The target is polyketide-8 synthase acyl carrier protein from Pseudonocardiaceae.

Target sequence: MNALVAERSDEIKQLVCRVLEVDAEQVSETDLFIDDLEADSMKMIELLAHLEIEFDVEIDEDELARLVNLRGVYEVLSAALDA

Starting nanobody, numbered sequentially along the chain: QVQLVESGGGLVQPGGSLRLSCAASGFPFLYYVMNWYRQVPGQGLEWVTSISRRGRADYADSVKGRFTVSRDNPKSTVSLQMNSLKPEDTGVYYCMAQPLFDPGLRHWGQGTQVTVSS

Modelled complex:
């Protein structure tokens, strides 16, 4: 995990939960955004937009398949920042 | 409301060129894959090209080297430059948009006619 992502991991979780309108205390790293947390495609787009803006990164199209849960968010951001 | 409006079609001689344009509104354009399809007389709907949100393009074998797709994200437009046109390129060309994260959702334009005839 990239050092910046590890340092800001709680902040990232709070951002994700705010966008998806879910309670951070009730979300695990493996809960699926769409199937378990009921995110629709527009919420997923909003999440992607917030991540790219907040971290000033462009997330590669090949990485979008991993953007399915909080663990995937940490991995995708780490890959974008290490590039 | 989602809107896709194609333009730039017309009549052109074999070997000629046309540039199609698709103006998009009502959705977050940067987060959609954009596509061109065509309806050729006597054949079904045929995929022509796709372009990712950041400009990575793929082409049908029948148009590779002759057609170039591009997008202008600030202006919410996608373009199709068609060179070395052949009579078999005749058809109605449709712009189609698919959001990231829900590729089954497809928004279509009304189409623009391209006629390649001597």
């Amino acid at each position: 995990m990239n050092a910046l992502v590890a340092e800001r991991s709680d902040e990232i979780k709070q951002l994700v939960c705010r966008v998806l309108e879910v309670d951070a205390e009730q979300v695990s790293e493996t809960d699926l955004f769409i199937d378990d947390l009921e995110a629709d495609s527009m919420k997923m787009i909003e999440l992607l937009a917030h991540l790219e803006i907040e971290f000033d990164v462009e997330i590669d199209e090949d990485e979008l398949a991993r953007l399915v849960n909080l663990r995937g968010v940490y991995e995708v951001l780490s890959a974008a920042l290490d590039a | 409301q989602v809107q896709l409006v194609e333009s730039g079609g017309g009549l052109v001689q074999p070997g000629g060129s046309l540039r199609l344009s698709c103006a998009a509104s009502g959705f977050p354009f940067l987060y959609y894959v954009m596509n061109w399809y065509r309806q050729v007389p006597g054949q079904g709907l045929e995929w022509v090209t796709s372009i990712s949100r950041r400009g990575r393009a793929d082409y049908a074998d029948s148009v590779k080297g002759r057609f170039t797709v591009s997008r202008d994200n600030p202006k919410s437009t996608v373009s199709l430059q068609m060179n070395s046109l052949k009579p078999e390129d005749t058809g109605v060309y449709y712009c189609m948009a698919q959001p990231l994260f829900d590729p089954g959702l497809r928004h279509w334009g009304q189409g623009t006619q391209v006629t390649v005839s001597s």

All structures and binding effects described here are predicted by computation, and none has been measured.

The first variant changes binder tyrosine 31 to glutamate and tyrosine 32 to serine, both in CDR1, and gives a large predicted loss. In the parent sequence, Tyr31 lies against target Ile45, Leu48 and Ala49, while Tyr32 only grazes target Met42 and Ile45. The variant cannot be placed reliably on the target. Exchanging a ring for a carboxylate on this nonpolar helical surface is a plausible cause, although the substitutions are not tested separately.

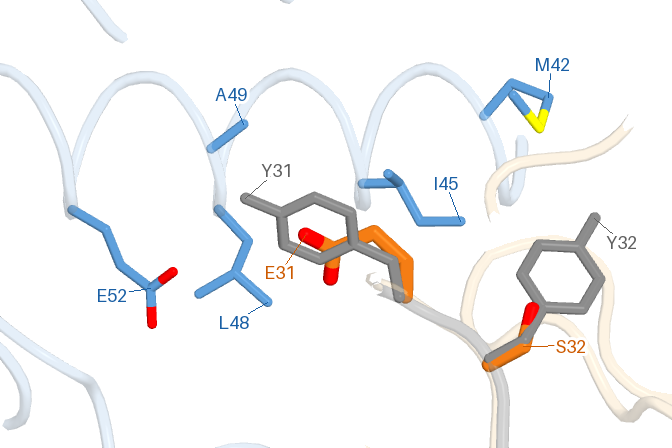
Tyrosine 31 to glutamate and tyrosine 32 to serine, laid onto the parent pose near target Ile45, Leu48 and Ala49, with old side chains gray, new ones orange and target residues blue. Each close-up shows one of several predicted models, with close polar atoms joined by dashes; some don't hold up in repeat predictions, and the text doesn't count them.

Changing arginine 53 to histidine and arginine 56 to leucine in CDR2 is expected to hurt. Binder Arg53 forms a salt bridge with target Glu52 and a hydrogen bond to the backbone of target Ile59, and binder Arg56 pairs with target Asp62. His53 instead rests on target Glu61, which Leu56 hardly reaches. CDR1 picks up contacts with target Ile45 and Glu52, but these apparently do not make up for losing positive charge opposite an acidic surface.

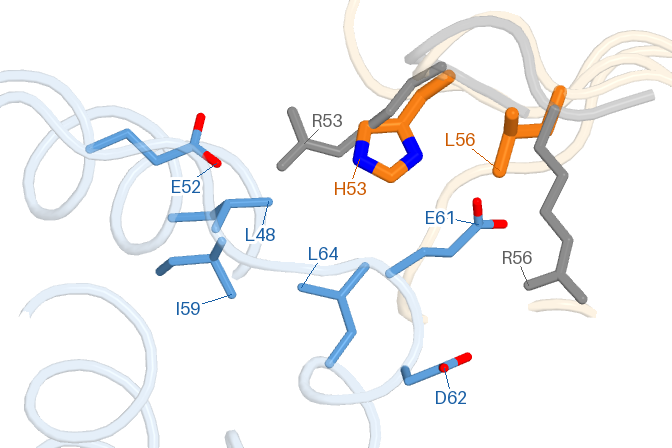
Arginine 53 to histidine and arginine 56 to leucine, with target Glu52, Ile59, Glu61 and Asp62.

A variant with arginine 54 to isoleucine and, in CDR3, phenylalanine 101 to methionine scores far below the parent sequence. Binder Arg54 forms salt bridges with target Glu52 and Glu58, and binder Phe101 sits among target Ser41, Met44, Ile45, Leu48 and Leu67. No dependable binding mode emerges without them. Flexible methionine may fill this largely hydrophobic site less well than a rigid ring, but the lost charge could also contribute.

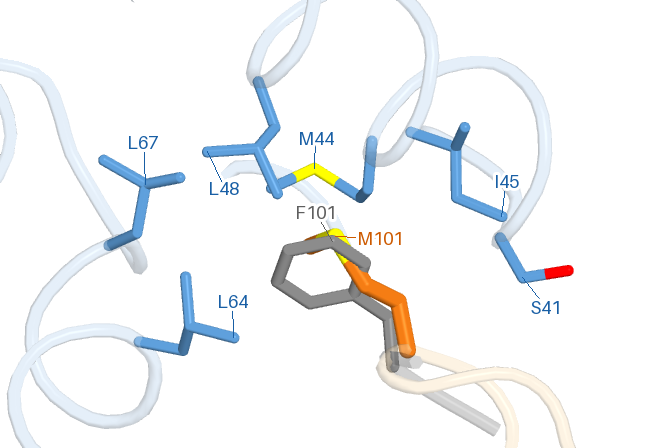
Phenylalanine 101 to methionine, laid onto the parent pose beside target Met44, Ile45, Leu48 and Leu67.

Phenylalanine 101 to leucine with aspartate 102 to methionine is predicted to be very damaging, and the position of the binder becomes uncertain. Binder Asp102 has only a marginal contact with target Ser41, so the loss of the extensively packed Phe101 is the likelier explanation. Hydrophobicity alone may not be enough at position 101.

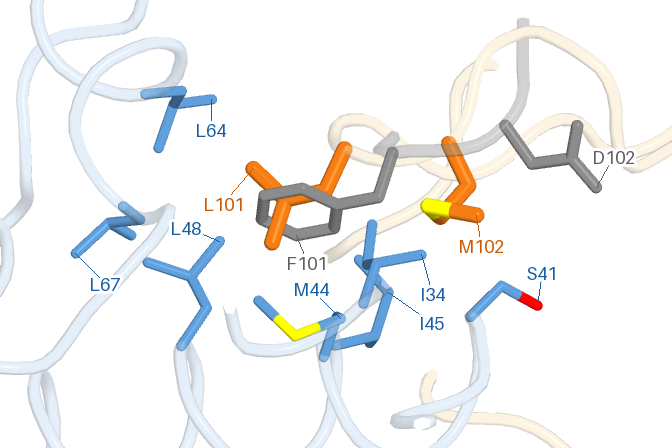
Phenylalanine 101 to leucine and aspartate 102 to methionine, with target Ser41, Met44, Ile45 and Leu48.

With phenylalanine 101 to isoleucine and aspartate 102 to tyrosine, the nanobody is expected to be a weaker binder. Ile101 retains target Met44, Ile45, Leu48 and Leu67 but not Ser41, and Tyr102 reaches target Ile34. Binder Tyr31 gains a hydrogen bond to target Glu52, while binder Arg54 loses its salt bridge to that residue and binder Pro28 leaves target Met42. The smaller, branched isoleucine seems to be only a partial replacement for the ring.

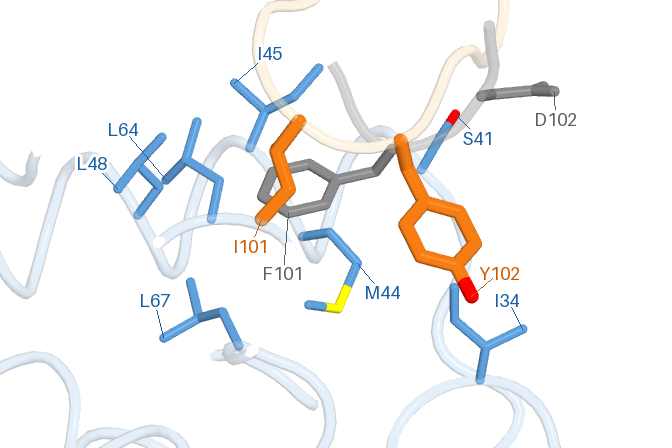
Phenylalanine 101 to isoleucine and aspartate 102 to tyrosine, with target Ile34, Met44, Ile45, Leu48 and Leu67.

A large predicted loss follows arginine 56 to serine combined with phenylalanine 101 to aspartate. The modelling finds no convincing arrangement of the complex. Serine cannot reproduce the salt bridge to target Asp62, and aspartate in the Phe101 site would have to shed water among nonpolar side chains with no positive partner.

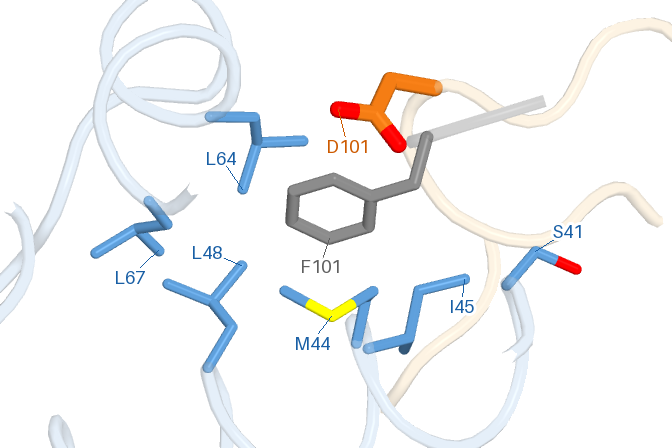
Phenylalanine 101 to aspartate, with target Met44, Ile45, Leu48 and Leu67.

Arginine 53 to aspartate together with phenylalanine 101 to isoleucine is expected to hurt severely, and the binder has no well-defined placement. The earlier Ile101 variant still docks, which points to the charge reversal as an added burden, although that variant also carries Tyr102. Aspartate would probably repel target Glu52, the partner of binder Arg53.

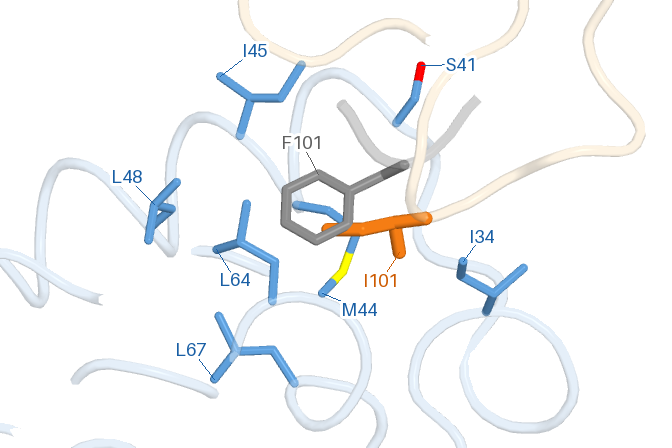
Phenylalanine 101 to isoleucine, with target Ser41, Met44, Ile45, Leu48 and Leu67.

Changing valine 33 to tyrosine in CDR1 and arginine 54 to tryptophan gives a predicted gain. Binder Val33 just brushes target Glu61, whereas Tyr33 packs against it. Trp54 gives up the salt bridges to target Glu52 and Glu58 but still lies on Glu58. Positive charge is therefore dispensable at position 54 in this combination, perhaps because broad rings can cover the aliphatic portions of glutamate side chains. Both substitutions enter the parent sequence.

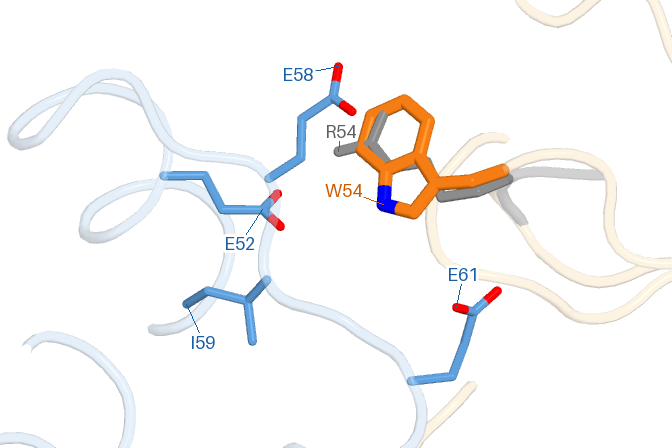
Arginine 54 to tryptophan, with target Glu52, Glu58, Ile59 and Glu61.

Tyrosine 33 to threonine, paired with aspartate 102 to methionine, scores below the new parent sequence. Thr33 makes no lasting target contact here, so the packing of Tyr33 on target Glu61 is lost. Met102 settles on target Ser41 as binder Phe101 withdraws from it, and binder Pro28 leaves target Met42. New CDR2 contacts with target Leu48, Glu52 and Glu61 appear insufficient to compensate, and either substitution could be responsible.

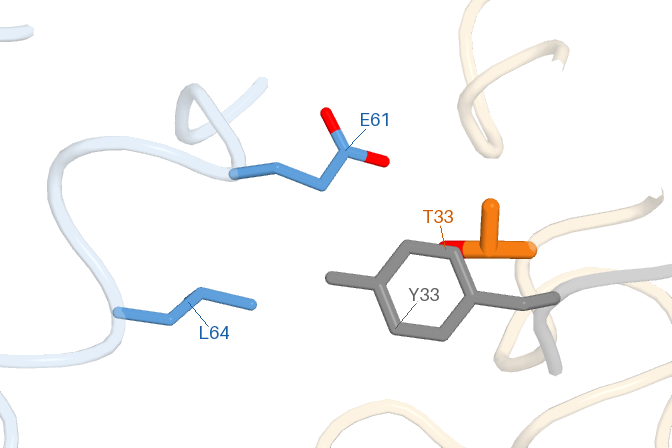
Tyrosine 33 to threonine, with target Glu61 and Leu64.

The combination of proline 28 to aspartate in CDR1 and leucine 100 to phenylalanine in CDR3 is predicted to be damaging. Binder Pro28 rests on target Met42, whereas Asp28 finds no stable partner. Phe100 keeps the contact of Leu100 with target Leu64 and extends to target Leu48, and binder Phe101 also reaches Leu64. The added packing does not explain a loss; the cost may come from placing another negative charge near an acidic protein or from loosening CDR1.

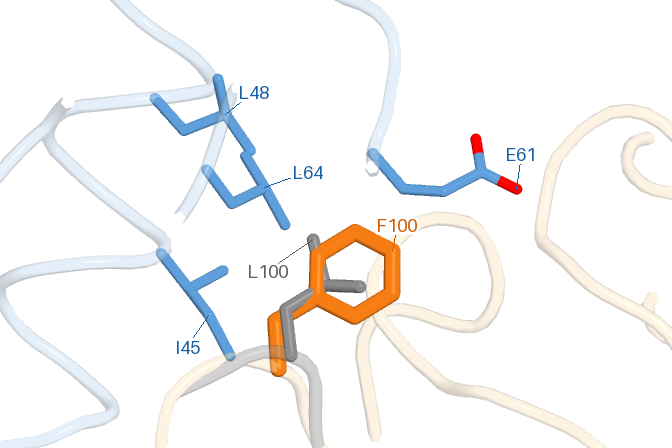
Leucine 100 to phenylalanine, with target Ile45, Leu48, Glu61 and Leu64.

Tyrosine 31 to phenylalanine and tryptophan 54 to tyrosine are together predicted to be advantageous. Phe31 covers target Ile45, Leu48 and Ala49 just as Tyr31 does. Where Trp54 lies only on target Glu58, Tyr54 spreads across target Glu52, Glu58, Ile59 and Asp60, hydrogen bonds to Glu52 and makes a backbone hydrogen bond with Asp60. Binder Arg53 gains target Leu48, while binder Pro28 loses target Met42. The contacts suggest that position 54 supplies much of the benefit, though it is not isolated. This variant becomes the parent sequence.

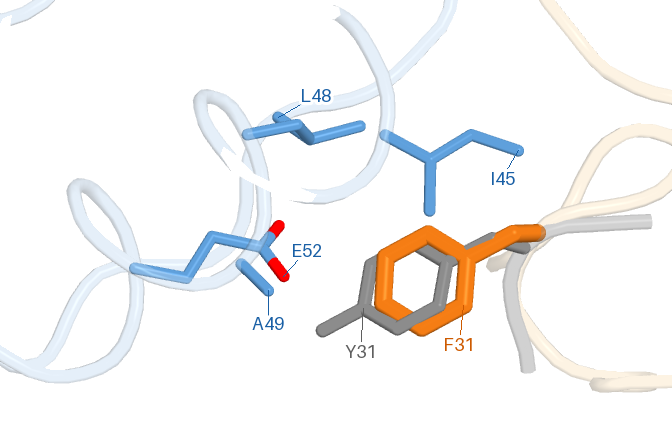
Tyrosine 31 to phenylalanine, with target Ile45, Leu48, Ala49 and Glu52.

The variant carrying tyrosine 54 to lysine and leucine 100 to methionine is expected to be a much weaker binder. Lys54 touches target Glu58 and hydrogen bonds to the backbone of target Ile59, but lacks the broad coverage of Tyr54 and its bond to target Glu52. Binder Arg53 loses both its own bond to Ile59 and its packing on target Leu48. Met100 holds target Leu64 and adds Leu48, and binder Pro28 reaches target Ile45, so the disruption of CDR2 seems the more probable cause.

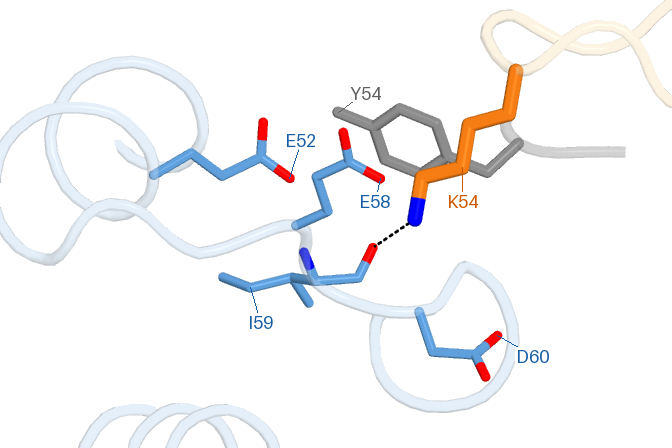
Tyrosine 54 to lysine, with target Glu52, Glu58, Ile59 and Asp60.

Combining tyrosine 54 to lysine with arginine 56 to asparagine also produces a large predicted loss. Lys54 now forms a salt bridge with target Asp60, and Asn56 scarcely meets target Glu61, against which Arg56 packs in this parent sequence. Binder Arg53 gains a backbone hydrogen bond with Glu61 but leaves target Leu48. Both Lys54 variants fare poorly, suggesting that a complementary charge cannot replace the fit of the tyrosine ring.

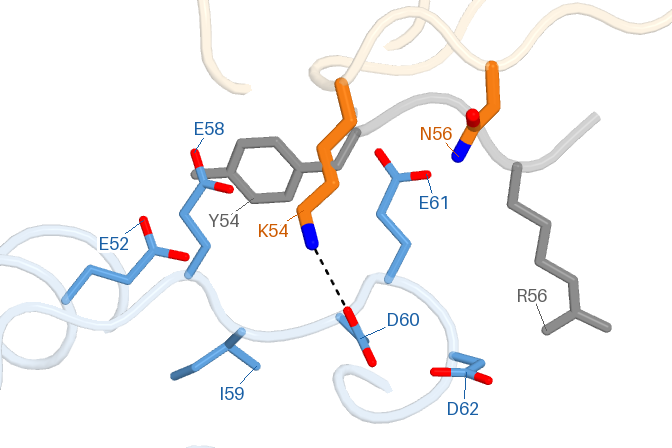
Tyrosine 54 to lysine and arginine 56 to asparagine, with target Glu52, Glu58, Asp60 and Glu61.

Tyrosine 33 to threonine with proline 99 to glutamate in CDR3 is expected to help greatly. Binder Tyr33 by now only skims target Glu61 and Leu64, whereas Thr33 packs against Glu61 and hydrogen bonds to it. Binder Pro99 has no persistent target contact, but Glu99 hydrogen bonds to target Ser41 and lies along target Ile45. Binder Arg53 and Leu100 also close in on Glu61. Because Thr33 makes no contact in the earlier variant with Met102, its value appears to depend on its surroundings; removing the proline may let the loops seat differently. Both substitutions are carried forward.

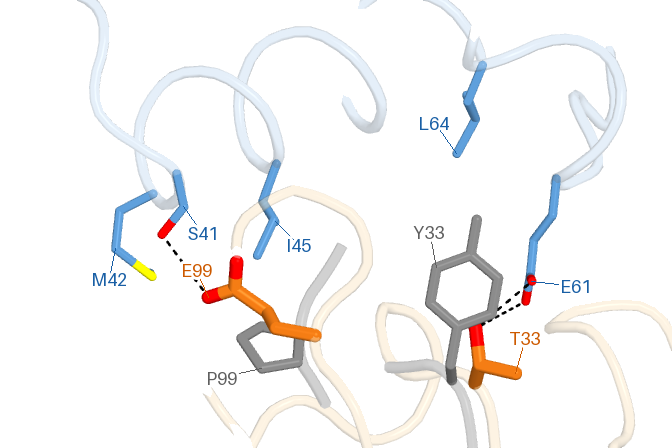
Tyrosine 33 to threonine and proline 99 to glutamate, with target Ser41, Ile45, Glu61 and Leu64.

Against this parent sequence, arginine 53 to tyrosine with leucine 100 to valine scores far lower, and no reliable complex is obtained. Binder Arg53 packs on target Leu48, Asp60 and Glu61, pairs with target Glu52, and makes hydrogen bonds involving the backbone with Ile59 and Glu61. Tyrosine cannot supply the salt bridge, and the shorter valine may fall short of target Glu61 and Leu64, both contacted by Leu100.

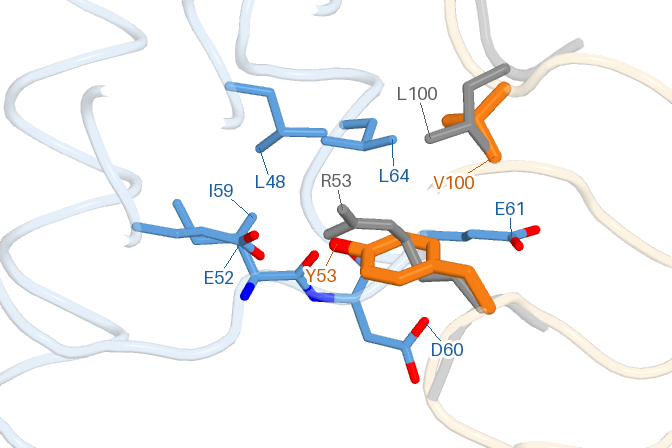
Arginine 53 to tyrosine and leucine 100 to valine, laid onto the parent pose near target Glu52, Ile59, Glu61 and Leu64.

Serine 52 to tyrosine in CDR2, together with phenylalanine 101 to methionine, is predicted to be strongly damaging. Tyr52 stays on target Glu61 but lacks the hydrogen bond from binder Ser52 to target Asp60. Binder Thr33 loses its hold on Glu61, possibly crowded out by the new ring. Met101 keeps target Ser41, Met44, Ile45 and Leu64 but misses Leu48, so both the polar and hydrophobic parts of the interface lose contacts.

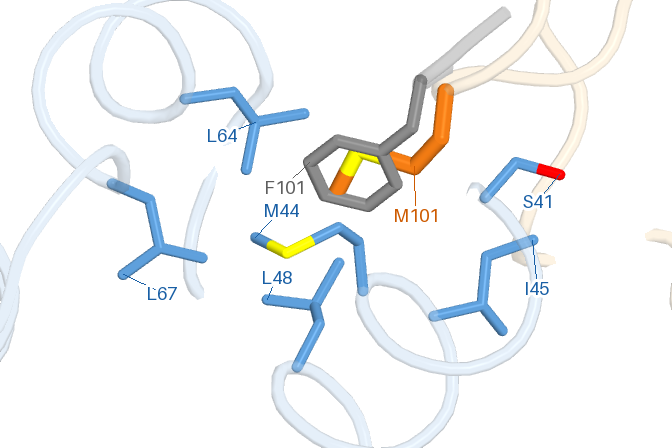
Phenylalanine 101 to methionine, with target Met44, Ile45, Leu48 and Leu64.

There is a predicted loss for tyrosine 54 to phenylalanine with leucine 100 to threonine. Phe54 covers the same target residues as Tyr54 and makes a backbone hydrogen bond with target Asp60, but has no hydroxyl to offer target Glu52. Thr100 leaves target Glu61 and only grazes target Leu64. Binder Thr33 also disengages from Glu61, and binder Arg53 loses its backbone hydrogen bond there. The hydroxyl and the bulk of leucine may both matter.

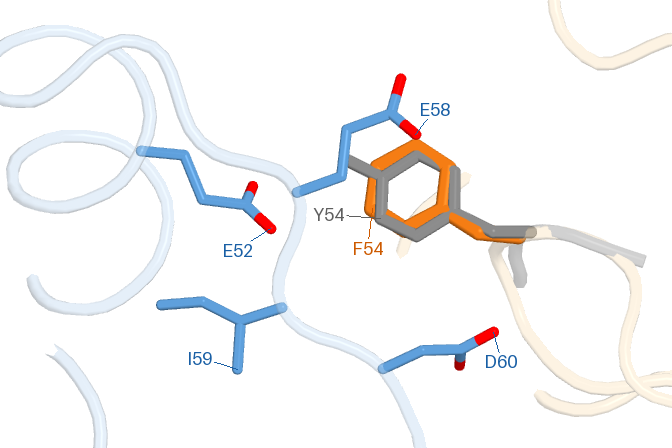
Tyrosine 54 to phenylalanine, with target Glu52, Glu58, Ile59 and Asp60.

Changing serine 52 to leucine and phenylalanine 101 to isoleucine is expected to give a far weaker binder. Leu52 touches target Glu61 but cannot reproduce the serine's hydrogen bond to target Asp60. Ile101 retains only target Ser41 and Met44, giving up Ile45, Leu48 and Leu64. Packing also lapses between binder Thr33, Arg53 and Tyr54 and target Glu61, Leu48 and Ile59, respectively, which suggests a poorer fit across the interface.

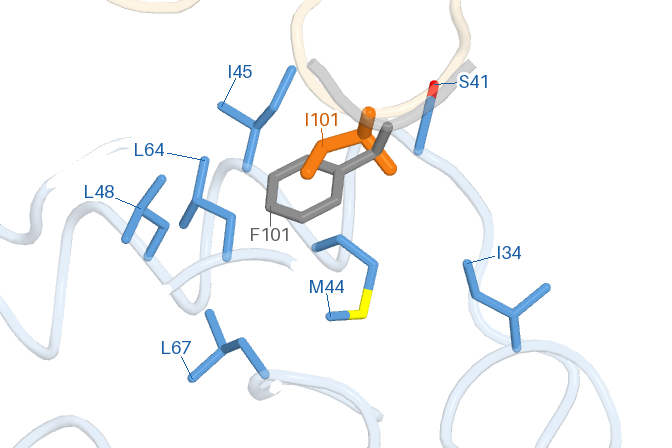
Phenylalanine 101 to isoleucine, with target Ser41, Met44, Ile45, Leu48 and Leu64.

The best design differs from the starting nanobody by tyrosine 31 to phenylalanine, valine 33 to threonine, arginine 54 to tyrosine and proline 99 to glutamate. It is expected to be a much stronger binder, and its interface is modelled with confidence.

Final sequence: QVQLVESGGGLVQPGGSLRLSCAASGFPFLFYTMNWYRQVPGQGLEWVTSISRYGRADYADSVKGRFTVSRDNPKSTVSLQMNSLKPEDTGVYYCMAQELFDPGLRHWGQGTQVTVSS

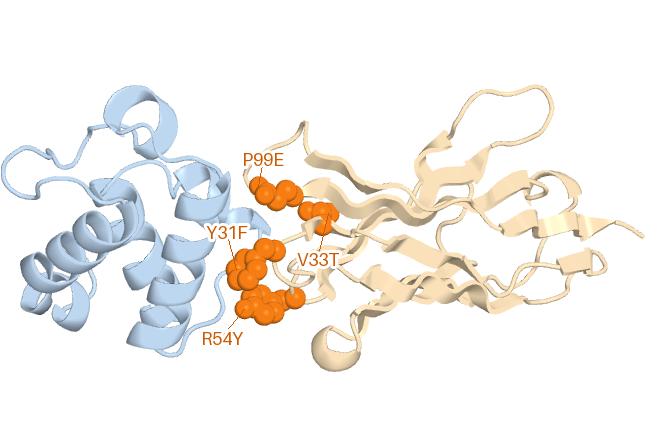
The final complex, with the target pale blue, the binder pale orange and side chains that differ from the start shown as orange spheres.

The predictions favor a binder that covers the target's hydrophobic helical surface with aromatic rings. Binder Phe101 occupies the site formed by target Ser41, Met44, Ile45, Leu48 and Leu64, and binder Phe31 covers target Ile45, Leu48 and Ala49. Beside them, binder Leu100 spans target Glu61 and Leu64, and binder Glu99 hydrogen bonds to target Ser41.

On the neighboring acidic surface, the predictions favor a mixture of charge, shape and hydrogen bonding. Binder Arg53 pairs with target Glu52, and binder Arg56 with target Asp60 and Asp62. Position 54 is best served by tyrosine, which lies along target Glu58 to Asp60 and bonds to Glu52. Small hydroxyl side chains suit binder positions 52 and 33, engaging target Asp60 and Glu61, with Thr33 favored in the design that also carries Glu99.

The predictions disfavor variants that replace Phe101, Leu100, Arg53 or Arg56, enlarge Ser52, put lysine at position 54, or introduce acidic side chains at binder positions 28, 31, 53 or 101. Because every variant carries two substitutions, these preferences are inferred from combinations, and the most consistent is the retention of phenylalanine at position 101.